User: What surface does this nanobody cover on its target, the RsmD family RNA methyltransferase from Tistrella mobilis?

Target: MPRIVGGRHRGRALQAPEGRAVIRPTSERAREALFDILGHRDLRGDGEAAVRDRHVADLCCGIGALGLEALSRGAASAVFIDRDRGSLAIARANAEKLGEARNCRFASADLSRPETVTAALRNDRLFDLVLLDPPYDAPAVAEAILAGLLRSGRLASPALVTVELARGTDIVVPDALRLLDRRRYGKADLLIFGHEVPGGDEGPDTAD

Starting nanobody: EVQLVESGGGLVQAGGSLRLSCVASGITIRGKQMAWYRQPPGNERDWVATINRWNRVYADSVKGRFTVSRDNAKNTLYLQMNSLEPEDTATYYCWDNGNRIWGQGTLVTVSS

The two are predicted to dock like this:
């Protein structure tokens, strides 16, 4: 039984699909680790909180665990997008059960192509934080989402984008997204990118 | 045509150091996101380090021991590996993010 790990809904159980495997403790650990990183480091580079009062998108959202975790930790809003209408119905029910539905939007879209990602986000507000948990066996979906997200013009300045991938997976990342951190949790890697974050420690590359 | 050629691997005793090189041709590496990965014998490929125009990011297992850098005049990416341990034994690969190109790899063996 998956549950919210922190914030005002800590310990609340999330409904999962009938007949599907219960979300394993490892995925809760990865979610806890991700939000611990987001809560304890100045990843935006401006001293502002990464989650509190932020406008969030949960792309490939499944039952909504990531976006609902963000809302529990004080996010102002969350948009949930998945291709599977059954998963979205569960995500909506979970948001209603937590009393968060007023701050949520749910949309069905195929996120495997950049143009459909762009279209799905075209009329949304700017996002400060985007959470991606694409299928492990399809890292190209992550690439399509990142490309379409940038093309949509819906990332704030600064913004953070997080991606969960199978361990050791590489993806092509647009130049506009700066890798800030990559950590291993079990069989997953958690990647955190910055969009238009200030600073950086690399000046001109030097001779060795 | 983009090519990446790694070199500098070899046999080294635990505690030793090696510097790996990755010479790029067909692209200019200045400012681009590039990375080192490694594949231990019989295991899956793991991420080691990434360099982009803003910063350098390292896997926890190599933090403080490995340094990624580049020489833009030589169009070469480096991985300086210090305090080597037997678990660092692997084939090391250079990765060009923009063109999705791997090098052929260079073998590092760390003996106890």
């Amino acid at each position: 039984m998956p549950r919210i790990v922190g914030g005002r809904h800590r310990g609340r159980a999330l409904q999962a699909p009938e007949g599907r495997a219960v979300i394993r403790p490892t995925s809760e650990r990865a979610r806890e680790a991700l939000f611990d990183i987001l809560g304890h480091r100045d990843l935006r580079g401006d001293g502002e909180a990464a989650v509190r009062d932020r406008h969030v998108a949960d792309l490939c959202c499944g039952i909504g665990a990531l976006g609902l975790e963000a809302l529990s930790r004080g996010a102002a809003s969350a948009v949930f997008i998945d291709r599977d209408r059954g998963s979205l119905a569960i995500a909506r029910a979970n948001a209603e059960k937590l009393g968060e539905a007023r701050n949520c939007r749910f949309a069905s879209a195929d996120l495997s192509r950049p143009e459909t990602v762009t279209a799905a986000l075209r009329n949304d507000r700017l996002f400060d934080l985007v959470l991606l948990d694409p299928p492990y066996d399809a890292p190209a979906v992550a690439e399509a989402i990142l490309a379409g997200l940038l093309r949509s013009g819906r990332l704030a300045s600064p913004a953070l984008v997080t991606v969960e991938l199978a361990r050791g997976t590489d993806i092509v990342v647009p130049d506009a997204l700066r890798l800030l951190d990559r950590r291993r949790y079990g069989k997953a890697d958690l990647l955190i990118f910055g969009h238009e974050v200030p600073g950086g420690d690399e000046g001109p590359d030097t001779a060795d | 045509e983009v090519q990446l050629v790694e070199s500098g691997g070899g046999l080294v005793q635990a505690g030793g150091s090696l510097r790996l090189s990755c010479v790029a041709s067909g692209i200019t590496i200045r400012g681009k996101q590039m990375a080192w990965y490694r594949q231990p014998p019989g295991n899956e490929r793991d991420w080691v380090a990434t360099i982009n125009r803003w910063n350098r990011v390292y896997a926890d297992s190599v933090k403080g021991r490995f340094t990624v850098s580049r020489d833009n005049a030589k169009n070469t990416l480096y991985l300086q590996m210090n305090s080597l341990e037997p678990e660092d034994t692997a084939t090391y690969y250079c990765w060009d993010n923009g063109n999705r190109i791997w090098g052929q790899g260079t073998l590092v063996t760390v003996s106890s």

Reply: It covers a strand and nearby loops toward the target's C-terminus. The binder's CDR2 lies against target R178 to D181, CDR3 meets target D170, V172, V173 and E143, and the framework reaches target R167 and R182. These structures and all effects on binding are a model's estimates, presumably reasonable but not measured.

Numbering is sequential along each chain, with no antibody scheme, so residues above 112 are always the target's. Each candidate is built from and compared with the template, the best design so far.

User: What does R30Y+I51Y+V57D do?

Reply: Predicted binding is sharply reduced, and the model cannot place the binder reliably. V57 in CDR2 rests against target L179, L180 and D181, so aspartate plausibly puts an unwelcome charge beside leucines and another acid. R30 and I51 hardly engage the target, but their substitutions may also contribute.

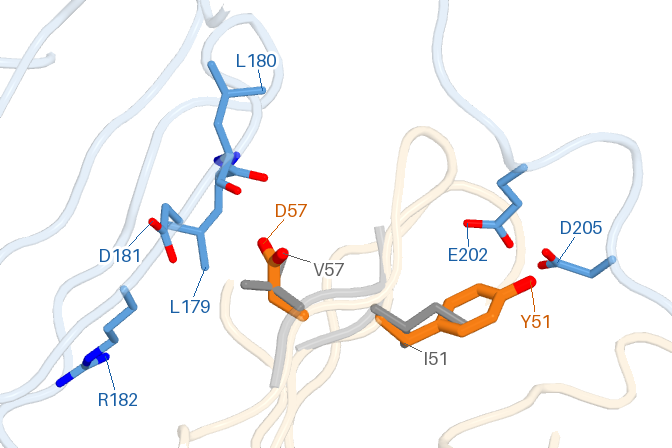
V57D+I51Y laid onto the earlier pose near target L179 to R182, with old side chains gray, new ones orange and target residues blue. In every panel, a dashed line is a polar contact in that particular model; a bond that most other predictions lack is treated as absent in the text.

User: And G98S, in CDR3?

Reply: Predicted binding is essentially unchanged. Glycine has no steady partner, and serine only grazes target D175. New contacts with the target's tail bring no clear benefit, so the starting design remains the template.

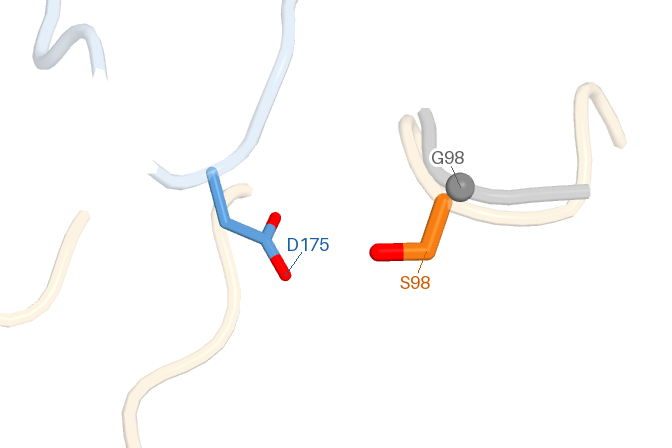
G98S beside target D175.

User: What about N97S+G98S?

Reply: This candidate is more likely to bind, by the model, and becomes the template. N97 lies against target V172 and hydrogen-bonds to the V173 backbone; S97 instead pairs backbone to backbone with V173, while S98 bonds to D175. Binder Q33 and N52 also gain bonds to the target backbone. Since G98S alone is neutral, N97S seems necessary, either by itself or in partnership.

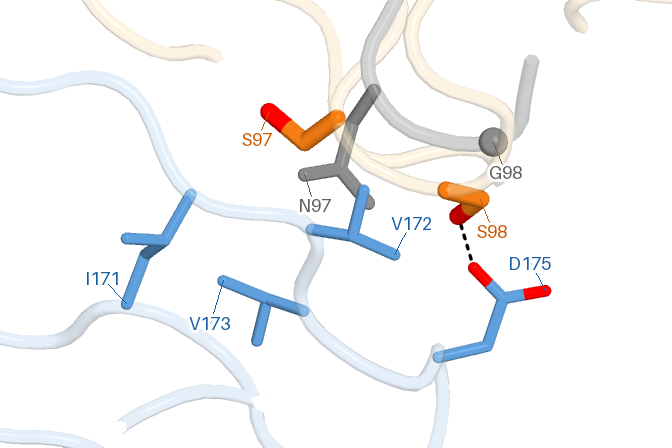
N97S+G98S with target I171, V172, V173 and D175.

User: How does S98K+R100K fare?

Reply: It is much less likely to bind, by the model. K98 forms a salt bridge with target D175, and K100 keeps arginine's contacts with E143 and V172. However, the backbone bond from binder S97 to target V173 disappears, as does Q33's bond to L177. A new charge pair may not compensate for a poorer backbone fit.

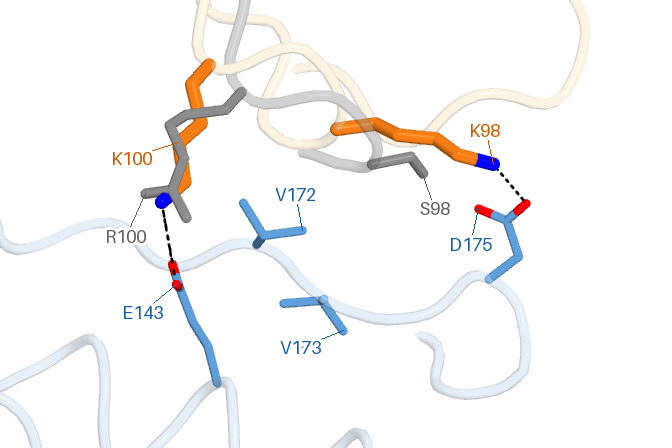
S98K+R100K with target E143, V172, V173 and D175.

User: What happens with R30K+S98R?

Reply: Predicted binding is reduced. In CDR1, position 30 loses its faint contact with the target's tail. R98 pairs with target D175, but binder Q33 and S97 lose their bonds to the target backbone. A long side chain at 98 may displace the loop, though this pair does not isolate that effect.

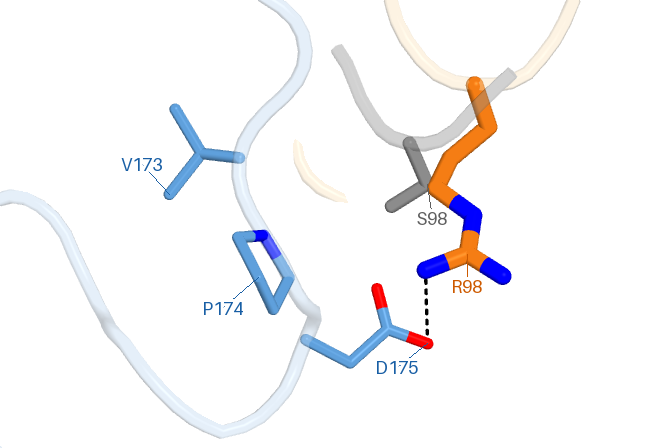
S98R near target V173, P174 and D175.

User: And V57L+W95Q?

Reply: The model makes this candidate less likely to bind. Leucine at 57 contacts target L179 and L180, where valine contacts L180 and D181. In CDR3, glutamine replaces tryptophan's packing against target D170 with a hydrogen bond. Binder Q33 loses its backbone partners, which may matter, but either substitution could be responsible.

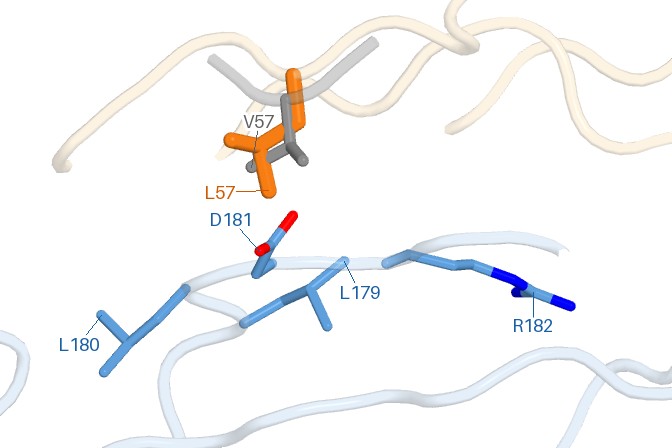
V57L against target L179 to R182.

User: What about T50V+N52I, both in CDR2?

Reply: Predicted binding falls steeply, with no dependable placement. In the template, T50 touches target L179, while N52 lies against R178 and hydrogen-bonds to the L179 backbone. Both substitutions remove polar groups, and isoleucine's side chain cannot make that bond, a plausible cause.

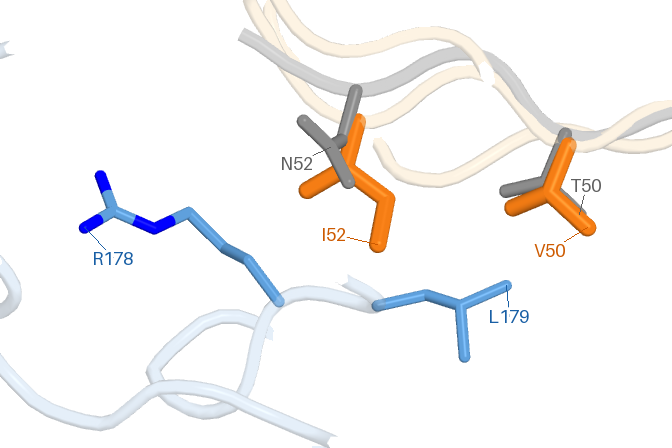
T50V+N52I laid onto the earlier pose beside target R178 and L179.

User: How about R30K+R56T+S98R?

Reply: Predicted binding is reduced. Position 30 still only brushes the target, and 56 has no steady contact before or after. R98 again makes a salt bridge with target D175, while binder Q33 and N52 lose bonds to target L177 and L179, respectively. This fits the suspicion that long, basic residues at 98 disturb the fit.

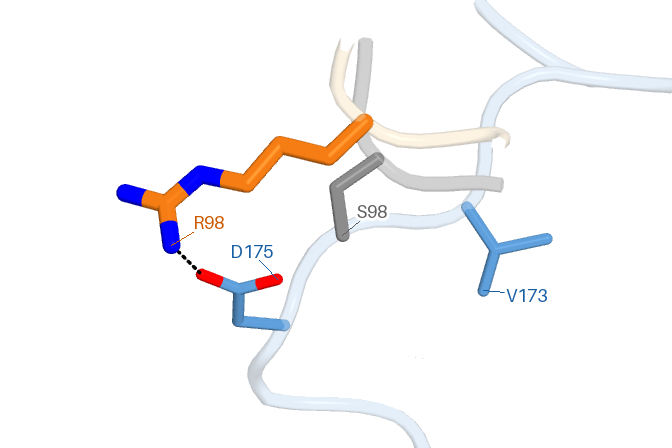
S98R with target V173 and D175.

User: What does N55I do alone?

Reply: It leaves the binder far less likely to bind, by the model, which finds no convincing pose. N55 in CDR2 hydrogen-bonds to the backbone of target L179. Isoleucine lacks the amide, and its branched shape may also suit this loop poorly.

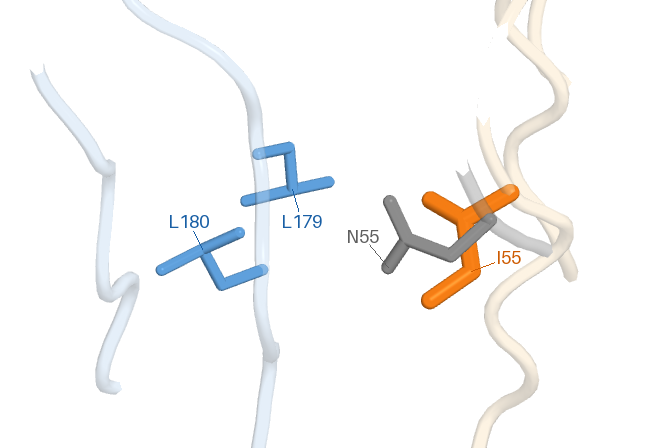
N55I beside target L179 and L180.

User: And W95H?

Reply: Predicted binding stays about level, so the template stands. Histidine keeps the packing against target D170 and adds a hydrogen bond to it. Elsewhere, bonds to the target backbone appear at G168 and D170 while others disappear at L177 and L179. Tryptophan's large ring seems dispensable.

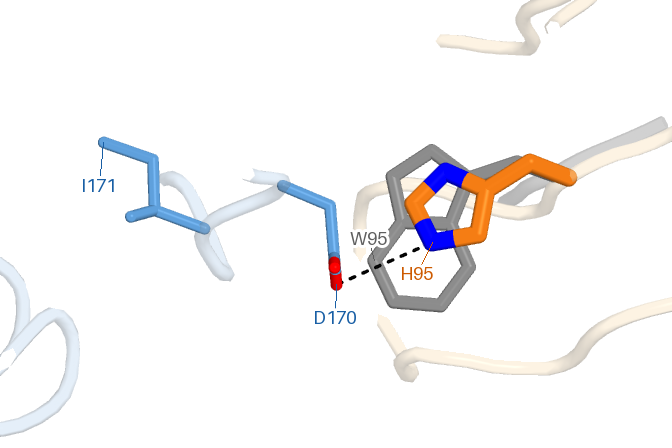
W95H with target D170 and I171.

User: What comes of Q33F+W95F+R100W?

Reply: Predicted binding is greatly reduced, and no reliable complex emerges. Phenylalanine at 33, in CDR1, cannot reproduce glutamine's bonds to the backbone of target L177 and L179. Tryptophan at 100 cannot make arginine's salt bridge with target E143. Either loss could matter, and the ring change beside target D170 cannot be judged separately.

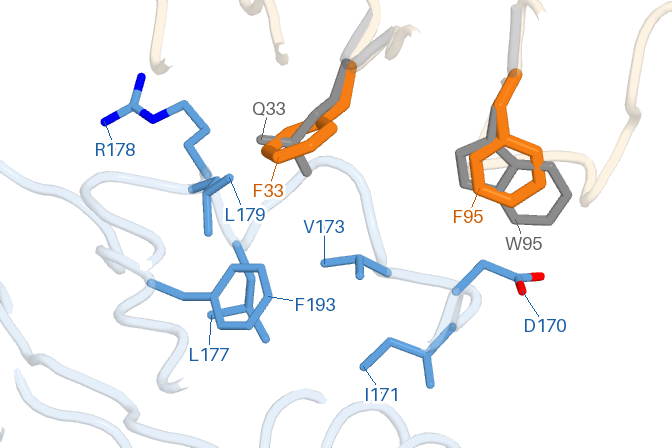
Q33F+W95F laid onto the earlier pose near target D170, I171, L177 and L179.

User: What about N52L?

Reply: By the model, it is much less likely to bind. Leucine touches target L179 but gives up asparagine's packing against R178 and its bond to the L179 backbone. Binder Q33 loses its backbone bonds too. This single substitution suggests that the strand needs a hydrogen-bonding partner here, which similar hydrophobic bulk cannot replace.

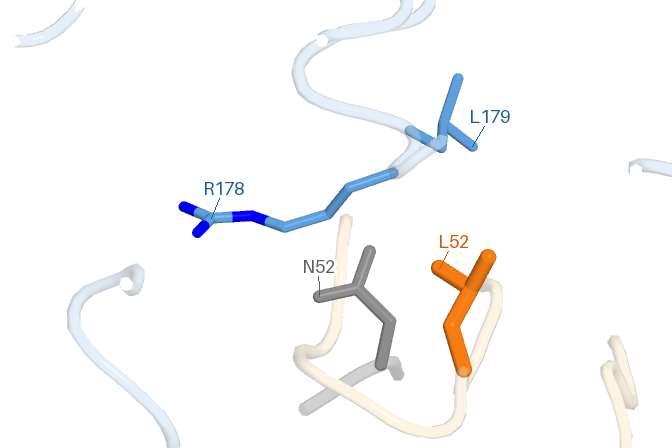
N52L beside target R178 and L179.

User: How does R53H+N55Y+W95V do?

Reply: Predicted binding is improved, making this the template. In CDR2, position 53 trades a salt bridge with target E202 for packing against R178, and 55 trades its bond to L179 for packing against L180. V95 only skims target D170, which now hydrogen-bonds to binder Y37 and S97, while S97 releases V173. The smaller valine may make room for those bonds, but no substitution can take sole credit.

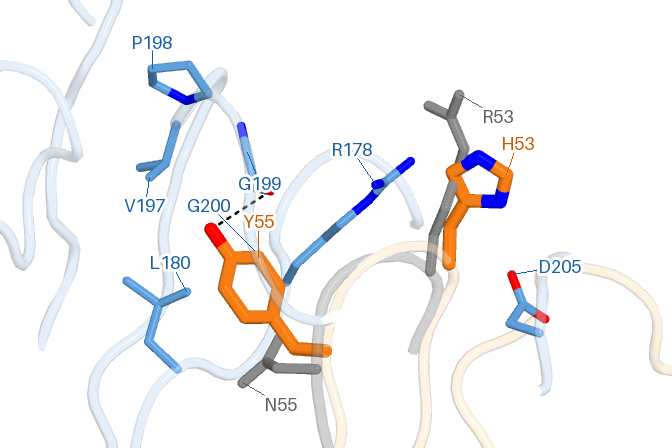
R53H+N55Y with target R178, L180 and V197 to G200.

User: And N52D+Y55M+V57G?

Reply: Predicted binding drops heavily, leaving no trustworthy pose. Aspartate lacks the hydrogen-bond donor that N52 offers the target L179 backbone, and glycine removes the side chain resting on L179 to D181. Methionine also replaces the ring against L180. All three alter contacts with the same strand, so their effects cannot be separated.

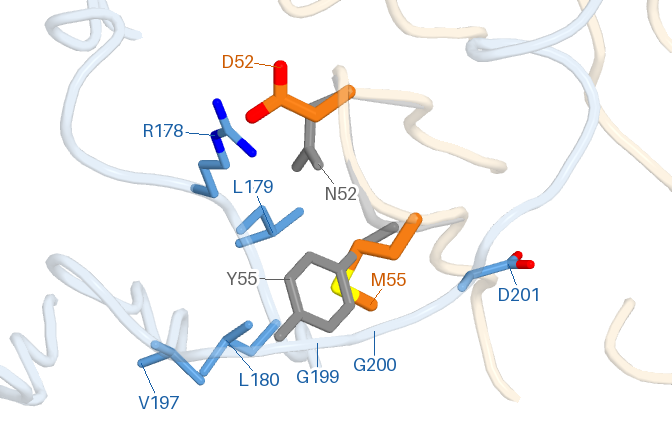
N52D+Y55M laid onto the earlier pose near target R178, L179 and L180.

User: What does Y55N do?

Reply: The candidate is more likely to bind, by the model, and becomes the template. The restored asparagine only lightly touches target R178 to L180, without its earlier hydrogen bond. Tyrosine's packing on L180 is gone, as is binder W47's on L179, so the contacts do not explain the gain. The result does suggest that the preceding improvement comes from R53H, W95V or both.

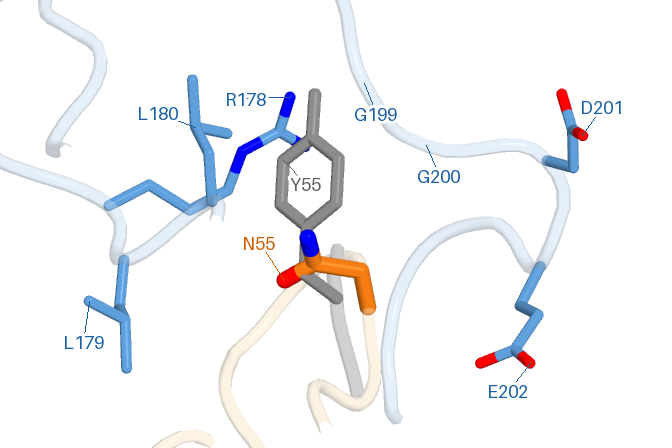
Y55N with target R178 to L180 and G199 to E202.

User: Which design is best overall?

Reply: The current template, carrying R53H+W95V+N97S+G98S. Its predicted binding is greatly improved over the start, and its interface is modelled with confidence.

Final nanobody: EVQLVESGGGLVQAGGSLRLSCVASGITIRGKQMAWYRQPPGNERDWVATINHWNRVYADSVKGRFTVSRDNAKNTLYLQMNSLEPEDTATYYCVDSSNRIWGQGTLVTVSS

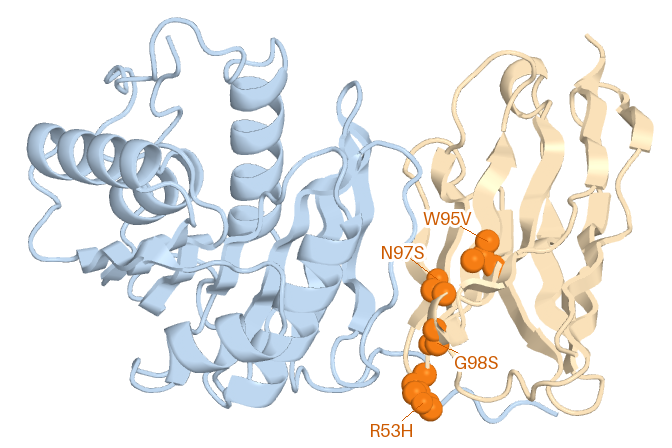
The whole final complex, with the target pale blue, the binder pale orange and side chains that differ from the start as orange spheres.

User: What does this target want from a binder?

Reply: Along the target strand, the predictions favor polar side chains beside compact packing groups. Binder N52 bonds to the L179 backbone, and asparagine is preferred at 55, although its contacts are light. T50 and V57 cover target L179 to D181, but the case for keeping them, and Q33, rests on combined substitutions.

Near target D170, the predictions favor small residues: serines at 97 and 98, and valine at 95 when accompanied by histidine at 53. Binder Y37 and W102 supply aromatic packing there, as W47 and W54 do against target R182 and R178. Complementary charges complete the interface, with binder R100 meeting target E143, R70 meeting D205, and the acidic framework residues E44, D46 and D60 facing target R167, R183, R184 and K187.

The predictions disfavor leucine at 52 and isoleucine at 55 most clearly. Less certainly, they argue against aspartate or glycine at 57 and long, basic side chains at 98, even when those add a salt bridge.